Changing a minibinder against ribonuclease VapC

The target is the bacterial ribonuclease VapC.

Target sequence: MLVDTDVLIWYMRGNRNAFNAIEKKNNFHISVITYIELVQGMRNKMELNALRKSLRNWNVSIIYITEEISAKAMFYVEQHYLSQSIELADVFIGATAVAYGLPLLTGNEKHYKPLKDVRVTRFHP

Starting binder sequence: GELEEAIDAFERAFERGAAQPEVSEEVKQEKLDALAALARTLDSDSPEARDLFRDLLFAFAFLDDDADPEGREVILERSRGWIERLRELARQ

Predicted starting complex, target first:
Amino acid sequence: MLVDTDVLIWYMRGNRNAFNAIEKKNNFHISVITYIELVQGMRNKMELNALRKSLRNWNVSIIYITEEISAKAMFYVEQHYLSQSIELADVFIGATAVAYGLPLLTGNEKHYKPLKDVRVTRFHP
Amino acid sequence: GELEEAIDAFERAFERGAAQPEVSEEVKQEKLDALAALARTLDSDSPEARDLFRDLLFAFAFLDDDADPEGREVILERSRGWIERLRELARQ
């Protein structure tokens, strides 16, 4: 399971559904893009250190941007560059999910609908 | 009620962890169970409840790190204040 950024943000807010989704897993994957987005949301160094500790405690596997992920991201952008505003973060996260054959847990399913072959597991906050 | 019980369970787990120089896996699991109970009972639509939960979640993760002994005492004191504020919200 690749877990999208919004699910982890809801988890940090104390959302019951996010807590159940995360704490019932032995491990899960996140994109390096999700890691960066979480870091950008940290208010100080204490929160950053705590985030790193939480990721270790969850045994999270971070998936970095590979050549294959980059190529899939380029394909997605080329397919949609005139028709919709597509967020760069979503493109790389979707490309990561497809490249690794992982379902994507997200509450933002509409953002991934234009991205071919992304398998979404819908998260409801 | 259930929220007050969850707060009590979290405080017990928090103080057990605070007494340990290196937090055991048993106490880490106890803290996670208490956080899950808080998540089930808190009103996540309340901005103050969300901020308190985030503060306690990060304090829990920070306090399990033995790399910053000076910061530990500050965070312990702040966490006790956040727990008390959470109790005040539970009474409203």

All structures here are models, and every statement about binding is a prediction drawn from them rather than a measurement.

Q: The first parent is the starting binder, which has no reliably modelled position on the target and so no contacts to assign. What does Phe58Leu, in its third helix, do?

A: The change is predicted to destabilize the complex. The mutant's placement is also uncertain, so contacts cannot explain the result. The parent keeps Phe58.

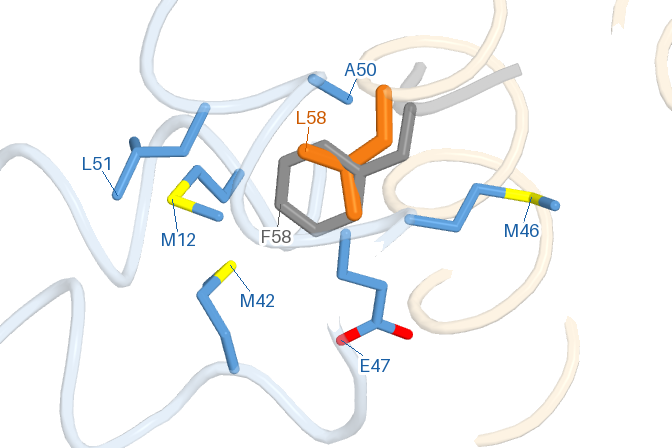
Phe58Leu near target Met12, Met42, Met46, Glu47 and Ala50, with the old side chain gray, the new one orange and target residues blue. Each close-up shows one of several predicted models, with close polar atoms joined by dashes; a bond that most other predictions lack is treated as absent in the text.

Q: Binder Arg40, in helix 2, likewise has no assignable partner. What follows from Arg40Leu?

A: Predicted affinity stays about level. Trading a positive charge for a hydrophobic side chain leaves the docking unresolved, and Arg40 stays.

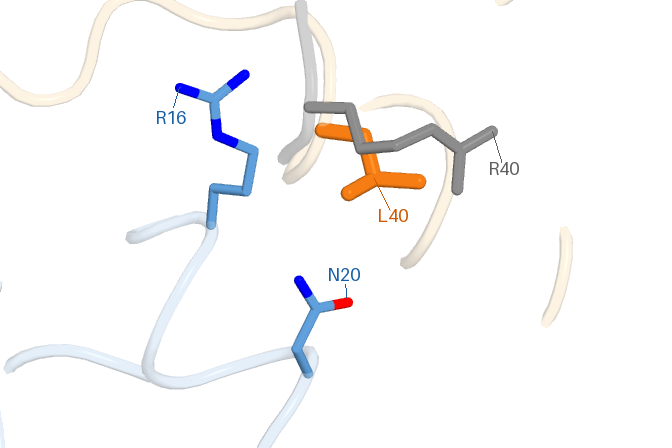
Arg40Leu with target Arg16 and Asn20.

Q: Binder Leu57 lies in helix 3, again without trustworthy contacts. How does Leu57Tyr fare?

A: Predicted affinity rises, and the binder now takes up a well-defined position. Tyr57 packs against target Tyr11 and Met12 and forms a hydrogen bond to target Ser54. A broad ring tipped with a hydroxyl probably suits this spot because it serves both hydrophobic and polar neighbors. This mutant becomes the parent.

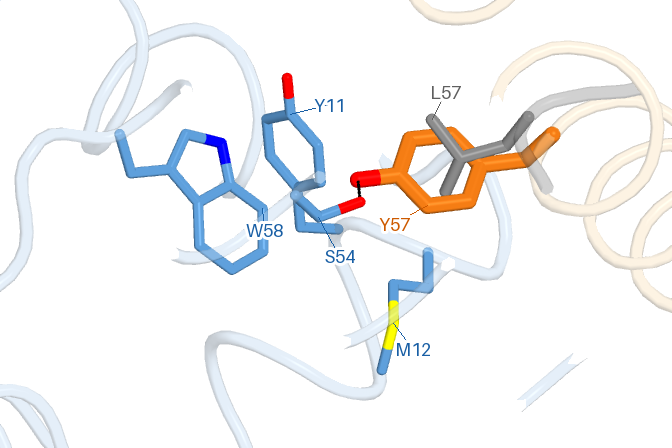
Leu57Tyr with target Tyr11, Met12, Ser54 and Trp58.

Q: Binder Tyr57 touches target Tyr11, Met12 and Ser54. What happens with Tyr57Asn?

A: The change is predicted to be harmful, and the docking becomes uncertain again. Asparagine can form hydrogen bonds but is short, while the earlier leucine is hydrophobic but has no polar tip. Both results suggest that the site needs tyrosine's combination of reach, ring and hydroxyl. Tyr57 remains.

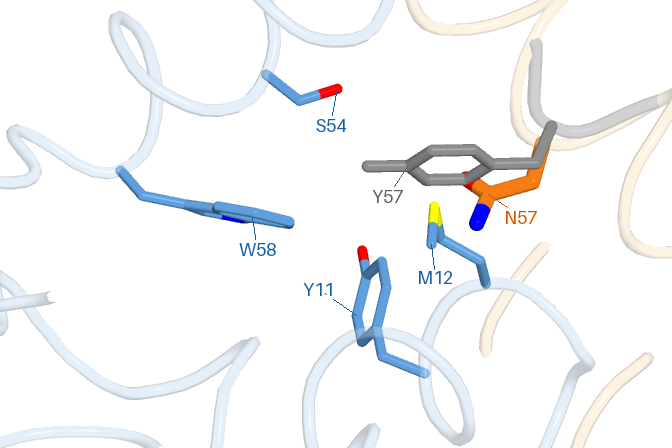
Tyr57Asn with target Tyr11, Met12, Ser54 and Trp58.

Q: Binder Arg50, in helix 3, lies against target Trp10 and Arg13. What is the effect of Arg50Gly?

A: Predicted affinity increases sharply. Gly50 only grazes target Arg13, but contacts shift elsewhere. The backbones of binder Pro47 and Ala61 gain hydrogen bonds to target Arg13 and Lys53, respectively. Binder Arg54 no longer presses its positive charge against target Arg13, and binder Arg40 leaves target Arg16.

Removing a long, positive side chain probably relieves crowding and repulsion around target Arg13, letting the helix settle. The Gly50 mutant is the new parent.

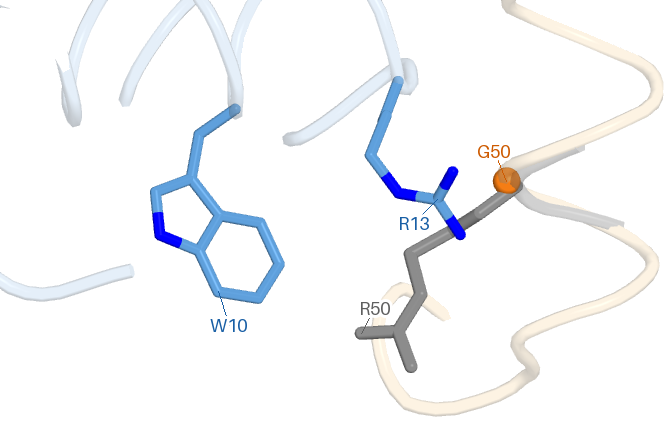
Arg50Gly with target Trp10 and Arg13.

Q: Binder Glu22 sits in a loop and makes no lasting contact with the target. What does Glu22Arg do?

A: It is predicted to be harmless, with no real gain. Arg22 finds no steady partner either, which is probably why reversing the charge matters so little. The parent is unchanged.

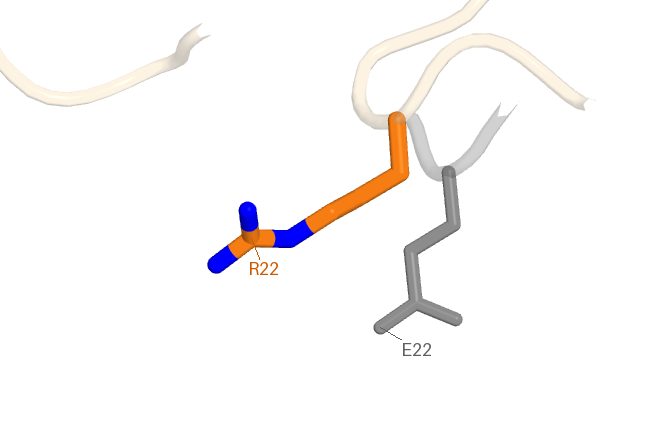
Glu22Arg, with no target residue close enough to draw.

Q: Binder Phe53, in helix 3, rests on target Met12, Arg13, Gly14 and Phe19. How does Phe53Val compare?

A: Predicted affinity falls steeply, and the model can no longer place the binder reliably. Valine is hydrophobic too, but it is probably too small to cover the surface that the ring spans. Phe53 is kept.

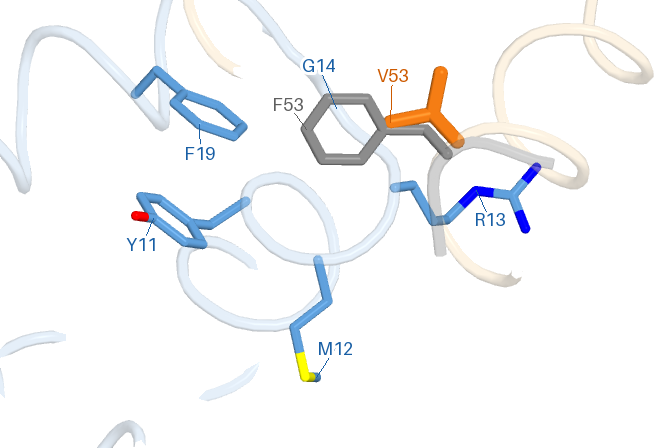
Phe53Val with target Tyr11, Met12, Arg13, Gly14 and Phe19.

Q: Gln92, at the binder's C-terminus, has no stable target partner. What comes of Gln92Arg?

A: Predicted affinity hardly moves. Arg92 also stays free of the target, so the added charge seems to have nothing to act on. The change is not adopted.

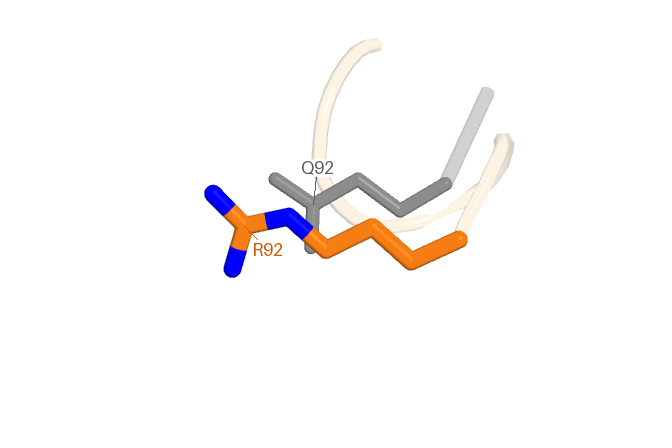
Gln92Arg, with no target residue within drawing range.

Q: Binder Gly50 makes only glancing contact with target Arg13. What is the result of Gly50Glu?

A: The change is predicted to destabilize the complex greatly. Glu50 packs against target Arg13 and forms a salt bridge with it, yet the hydrogen bond from the backbone of binder Pro47 to that arginine disappears. Long side chains of either charge trail glycine here, so free space appears to matter more than charge pairing. Gly50 stays.

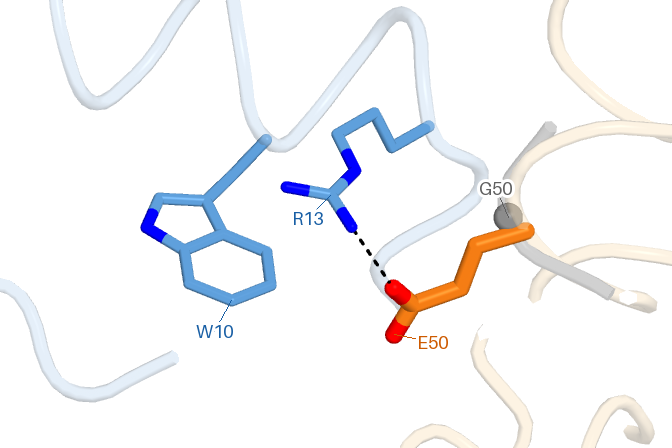
Gly50Glu with target Trp10 and Arg13.

Q: Binder Arg54, in helix 3, forms a hydrogen bond to the backbone of target Gly41 and a salt bridge with target Glu47, while lying near the like charge of target Arg43. What does Arg54Phe do?

A: Predicted affinity decreases. Phe54 packs against target Met12 and Arg43 but can make neither polar bond. Those bonds apparently outweigh both the new packing and the relief from repulsion, and the parent retains Arg54.

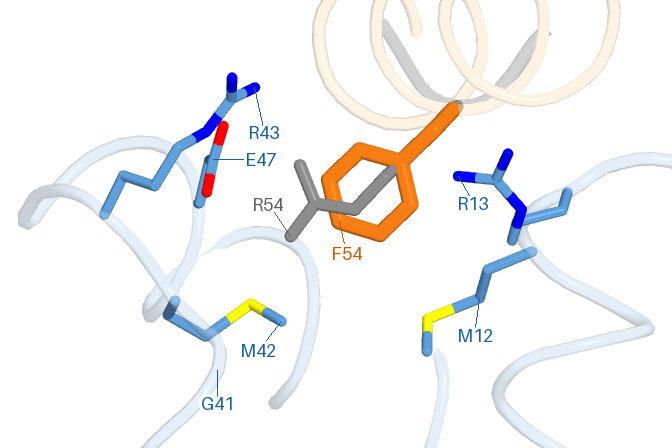
Arg54Phe with target Met12, Gly41, Arg43 and Glu47.

Q: Binder Pro47, in helix 3, uses its backbone to form a hydrogen bond with target Arg13. How does Pro47Gln fare?

A: The change is predicted to be neutral. Gln47 makes the same bond, presumably because the backbone supplies it with either side chain. Pro47 is left in place.

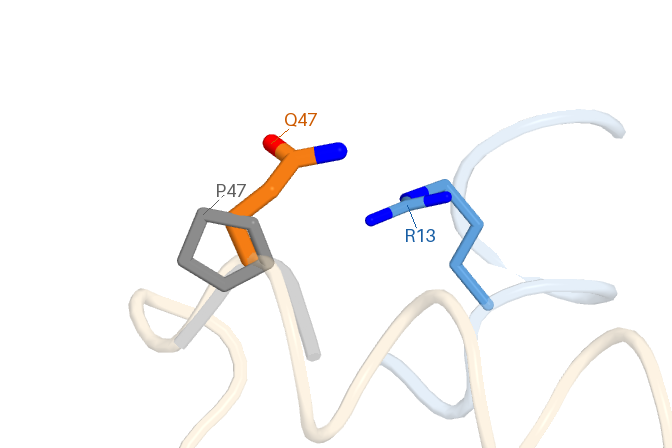
Pro47Gln with target Arg13.

Q: Binder Phe62, also in helix 3, leans on target Met46. What happens with Phe62Tyr?

A: The change is predicted to stabilize the complex. Tyr62 leans on the same methionine, and no hydrogen bond to the target appears, so the contacts do not explain the gain. The hydroxyl may simply suit a ring edge exposed to water. This mutant takes over as the parent.

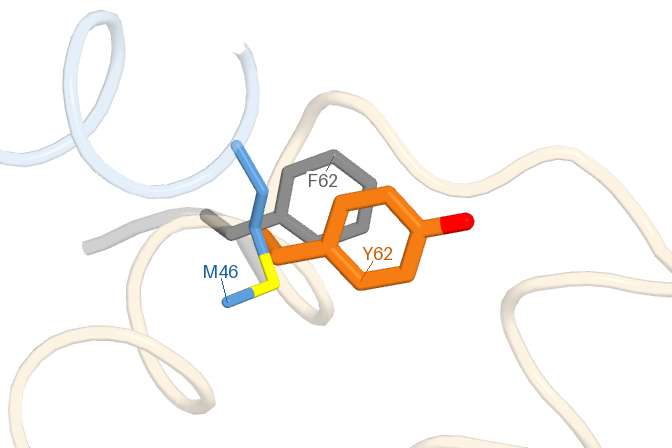
Phe62Tyr with target Met46.

Q: In the Tyr62 parent, binder Glu22 still has no lasting target contact. What does Glu22Arg do in this setting?

A: Predicted affinity is again essentially unchanged. Arg22 remains without a partner, consistent with a loop position outside the interface. Glu22 stays.

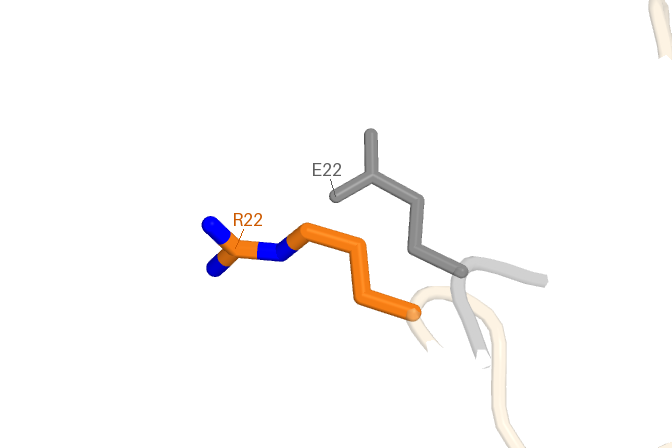
Glu22Arg, with no target residue near enough to show.

Q: Binder Phe53 still covers target Met12, Arg13, Gly14 and Phe19. How does Phe53Val fare alongside Tyr62?

A: It is predicted to be very harmful, and once more the docking is unresolved. The gain at binder position 62 apparently cannot make up for losing this ring, so Phe53 remains.

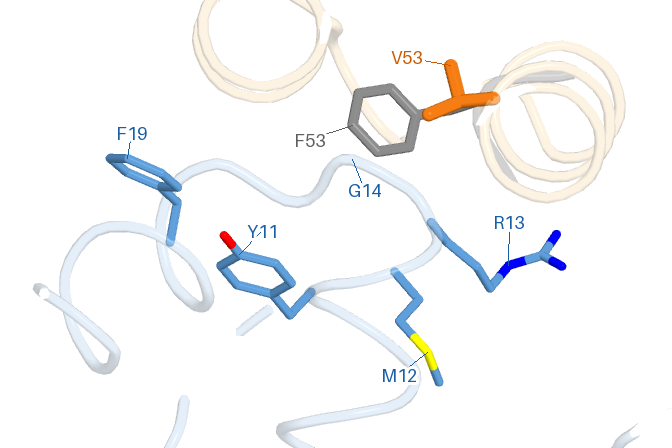
Phe53Val with target Tyr11, Met12, Arg13, Gly14 and Phe19.

Q: The backbone of binder Pro47 still bonds to target Arg13. What is the effect of Pro47Glu?

A: Predicted affinity holds about steady. Binder Glu47 keeps the backbone hydrogen bond and adds no salt bridge. Proline, glutamine and glutamate perform alike, suggesting that the side chain contributes little. The parent keeps proline.

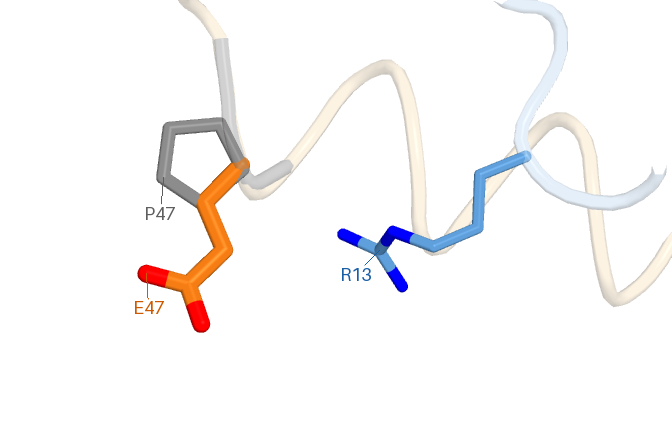
Pro47Glu with target Arg13.

Q: Binder Gln92 remains without a steady contact in this parent. What follows from Gln92Arg now?

A: The change is again predicted to be harmless but no real help. Arg92 does not engage the target, and it is not carried forward.

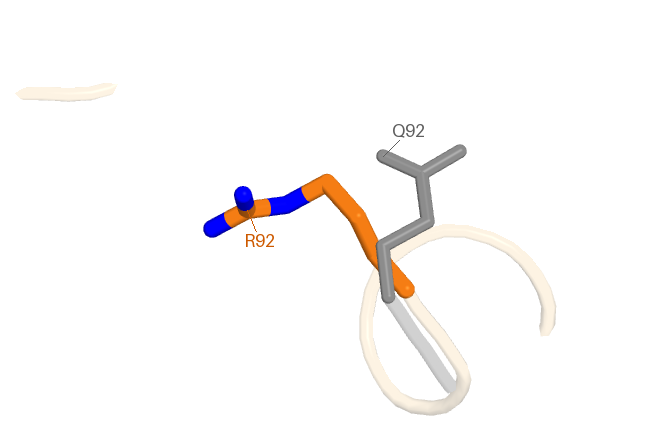
Gln92Arg, with no target residue close enough to draw.

Q: Binder Asp66, in helix 3, makes no persistent contact with the target. What does Asp66His do?

A: Predicted affinity falls. His66 has no persistent contact either, so direct contacts offer no explanation. An effect on the binder's own helix or overall charge is possible but unproven. Asp66 is retained.

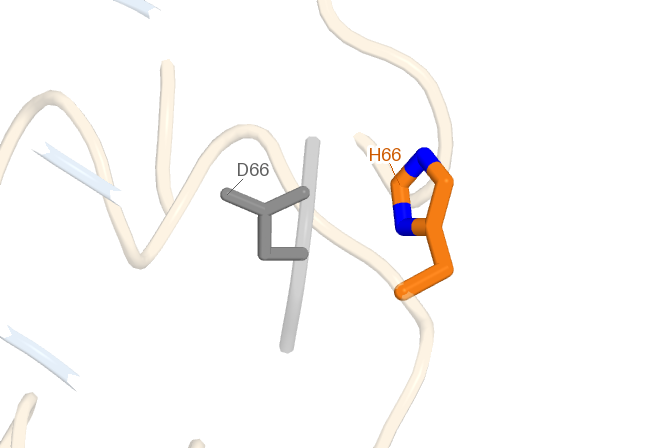
Asp66His, with the old binder laid onto the new pose and no target residue close enough to draw.

Q: Binder Phe53 lies across target Met12, Arg13, Gly14 and Phe19. What happens with Phe53Arg?

A: Predicted affinity decreases sharply, and the binder loses its defined position. Arginine has the length that valine lacks, but it would bring a positive charge to a largely hydrophobic patch beside target Arg13. Together the two substitutions suggest that the site needs a side chain both large and nonpolar. Phe53 stays.

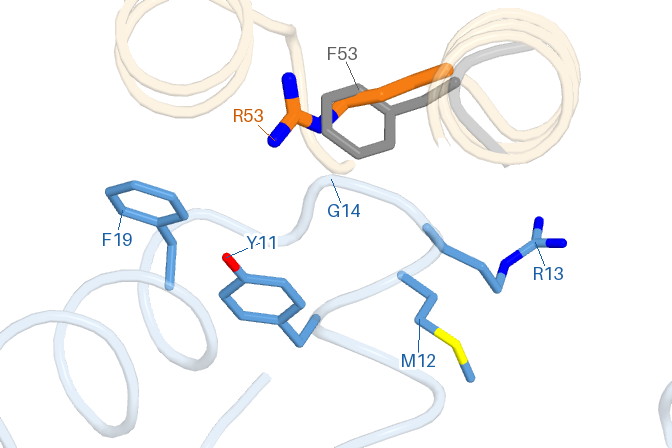
Phe53Arg with target Tyr11, Met12, Arg13, Gly14 and Phe19.

The best design overall carries Leu57Tyr, Arg50Gly and Phe62Tyr. It docks with confidence in the model, and its predicted affinity is far above that of the starting binder.

Final binder sequence: GELEEAIDAFERAFERGAAQPEVSEEVKQEKLDALAALARTLDSDSPEAGDLFRDLYFAFAYLDDDADPEGREVILERSRGWIERLRELARQ

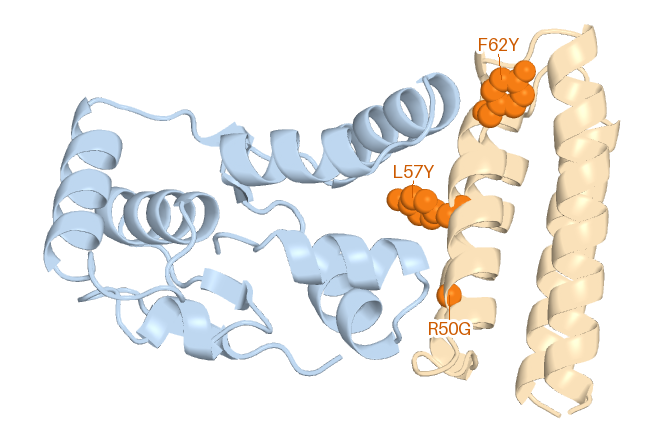
The whole final complex, with the target pale blue, the binder pale orange and the side chains that differ from the start as orange spheres.

Against VapC, the predictions favor an interface carried by aromatic side chains along binder helix 3. Phe53 covers target Met12, Arg13, Gly14 and Phe19, while Tyr57 packs on target Tyr11 and Met12 and bonds to target Ser54. Binder Phe58 meets target Met12, Met42, Glu47 and Ala50, although it was tested only before the docking was clear. Over target Met46, tyrosine is preferred to phenylalanine at binder position 62.

The predictions also favor room for target Arg13, with glycine at binder position 50 and a backbone hydrogen bond from position 47, where the side chain can vary. Binder Arg54 supplies polar bonds to target Gly41 and Glu47. Binder Asp51, Asp55 and Asp65 pair with target Arg13, Arg43 and Lys53, respectively, but their importance is untested.

The changes to avoid, by these predictions, are shrinking the rings at binder positions 53, 57 and 58, putting arginine at 53, filling 50 with a long charged side chain, trading Arg54 for a hydrophobic ring, and replacing Asp66 with histidine. Adding positive charge at binder positions 22 or 92, away from the interface, offers no predicted benefit.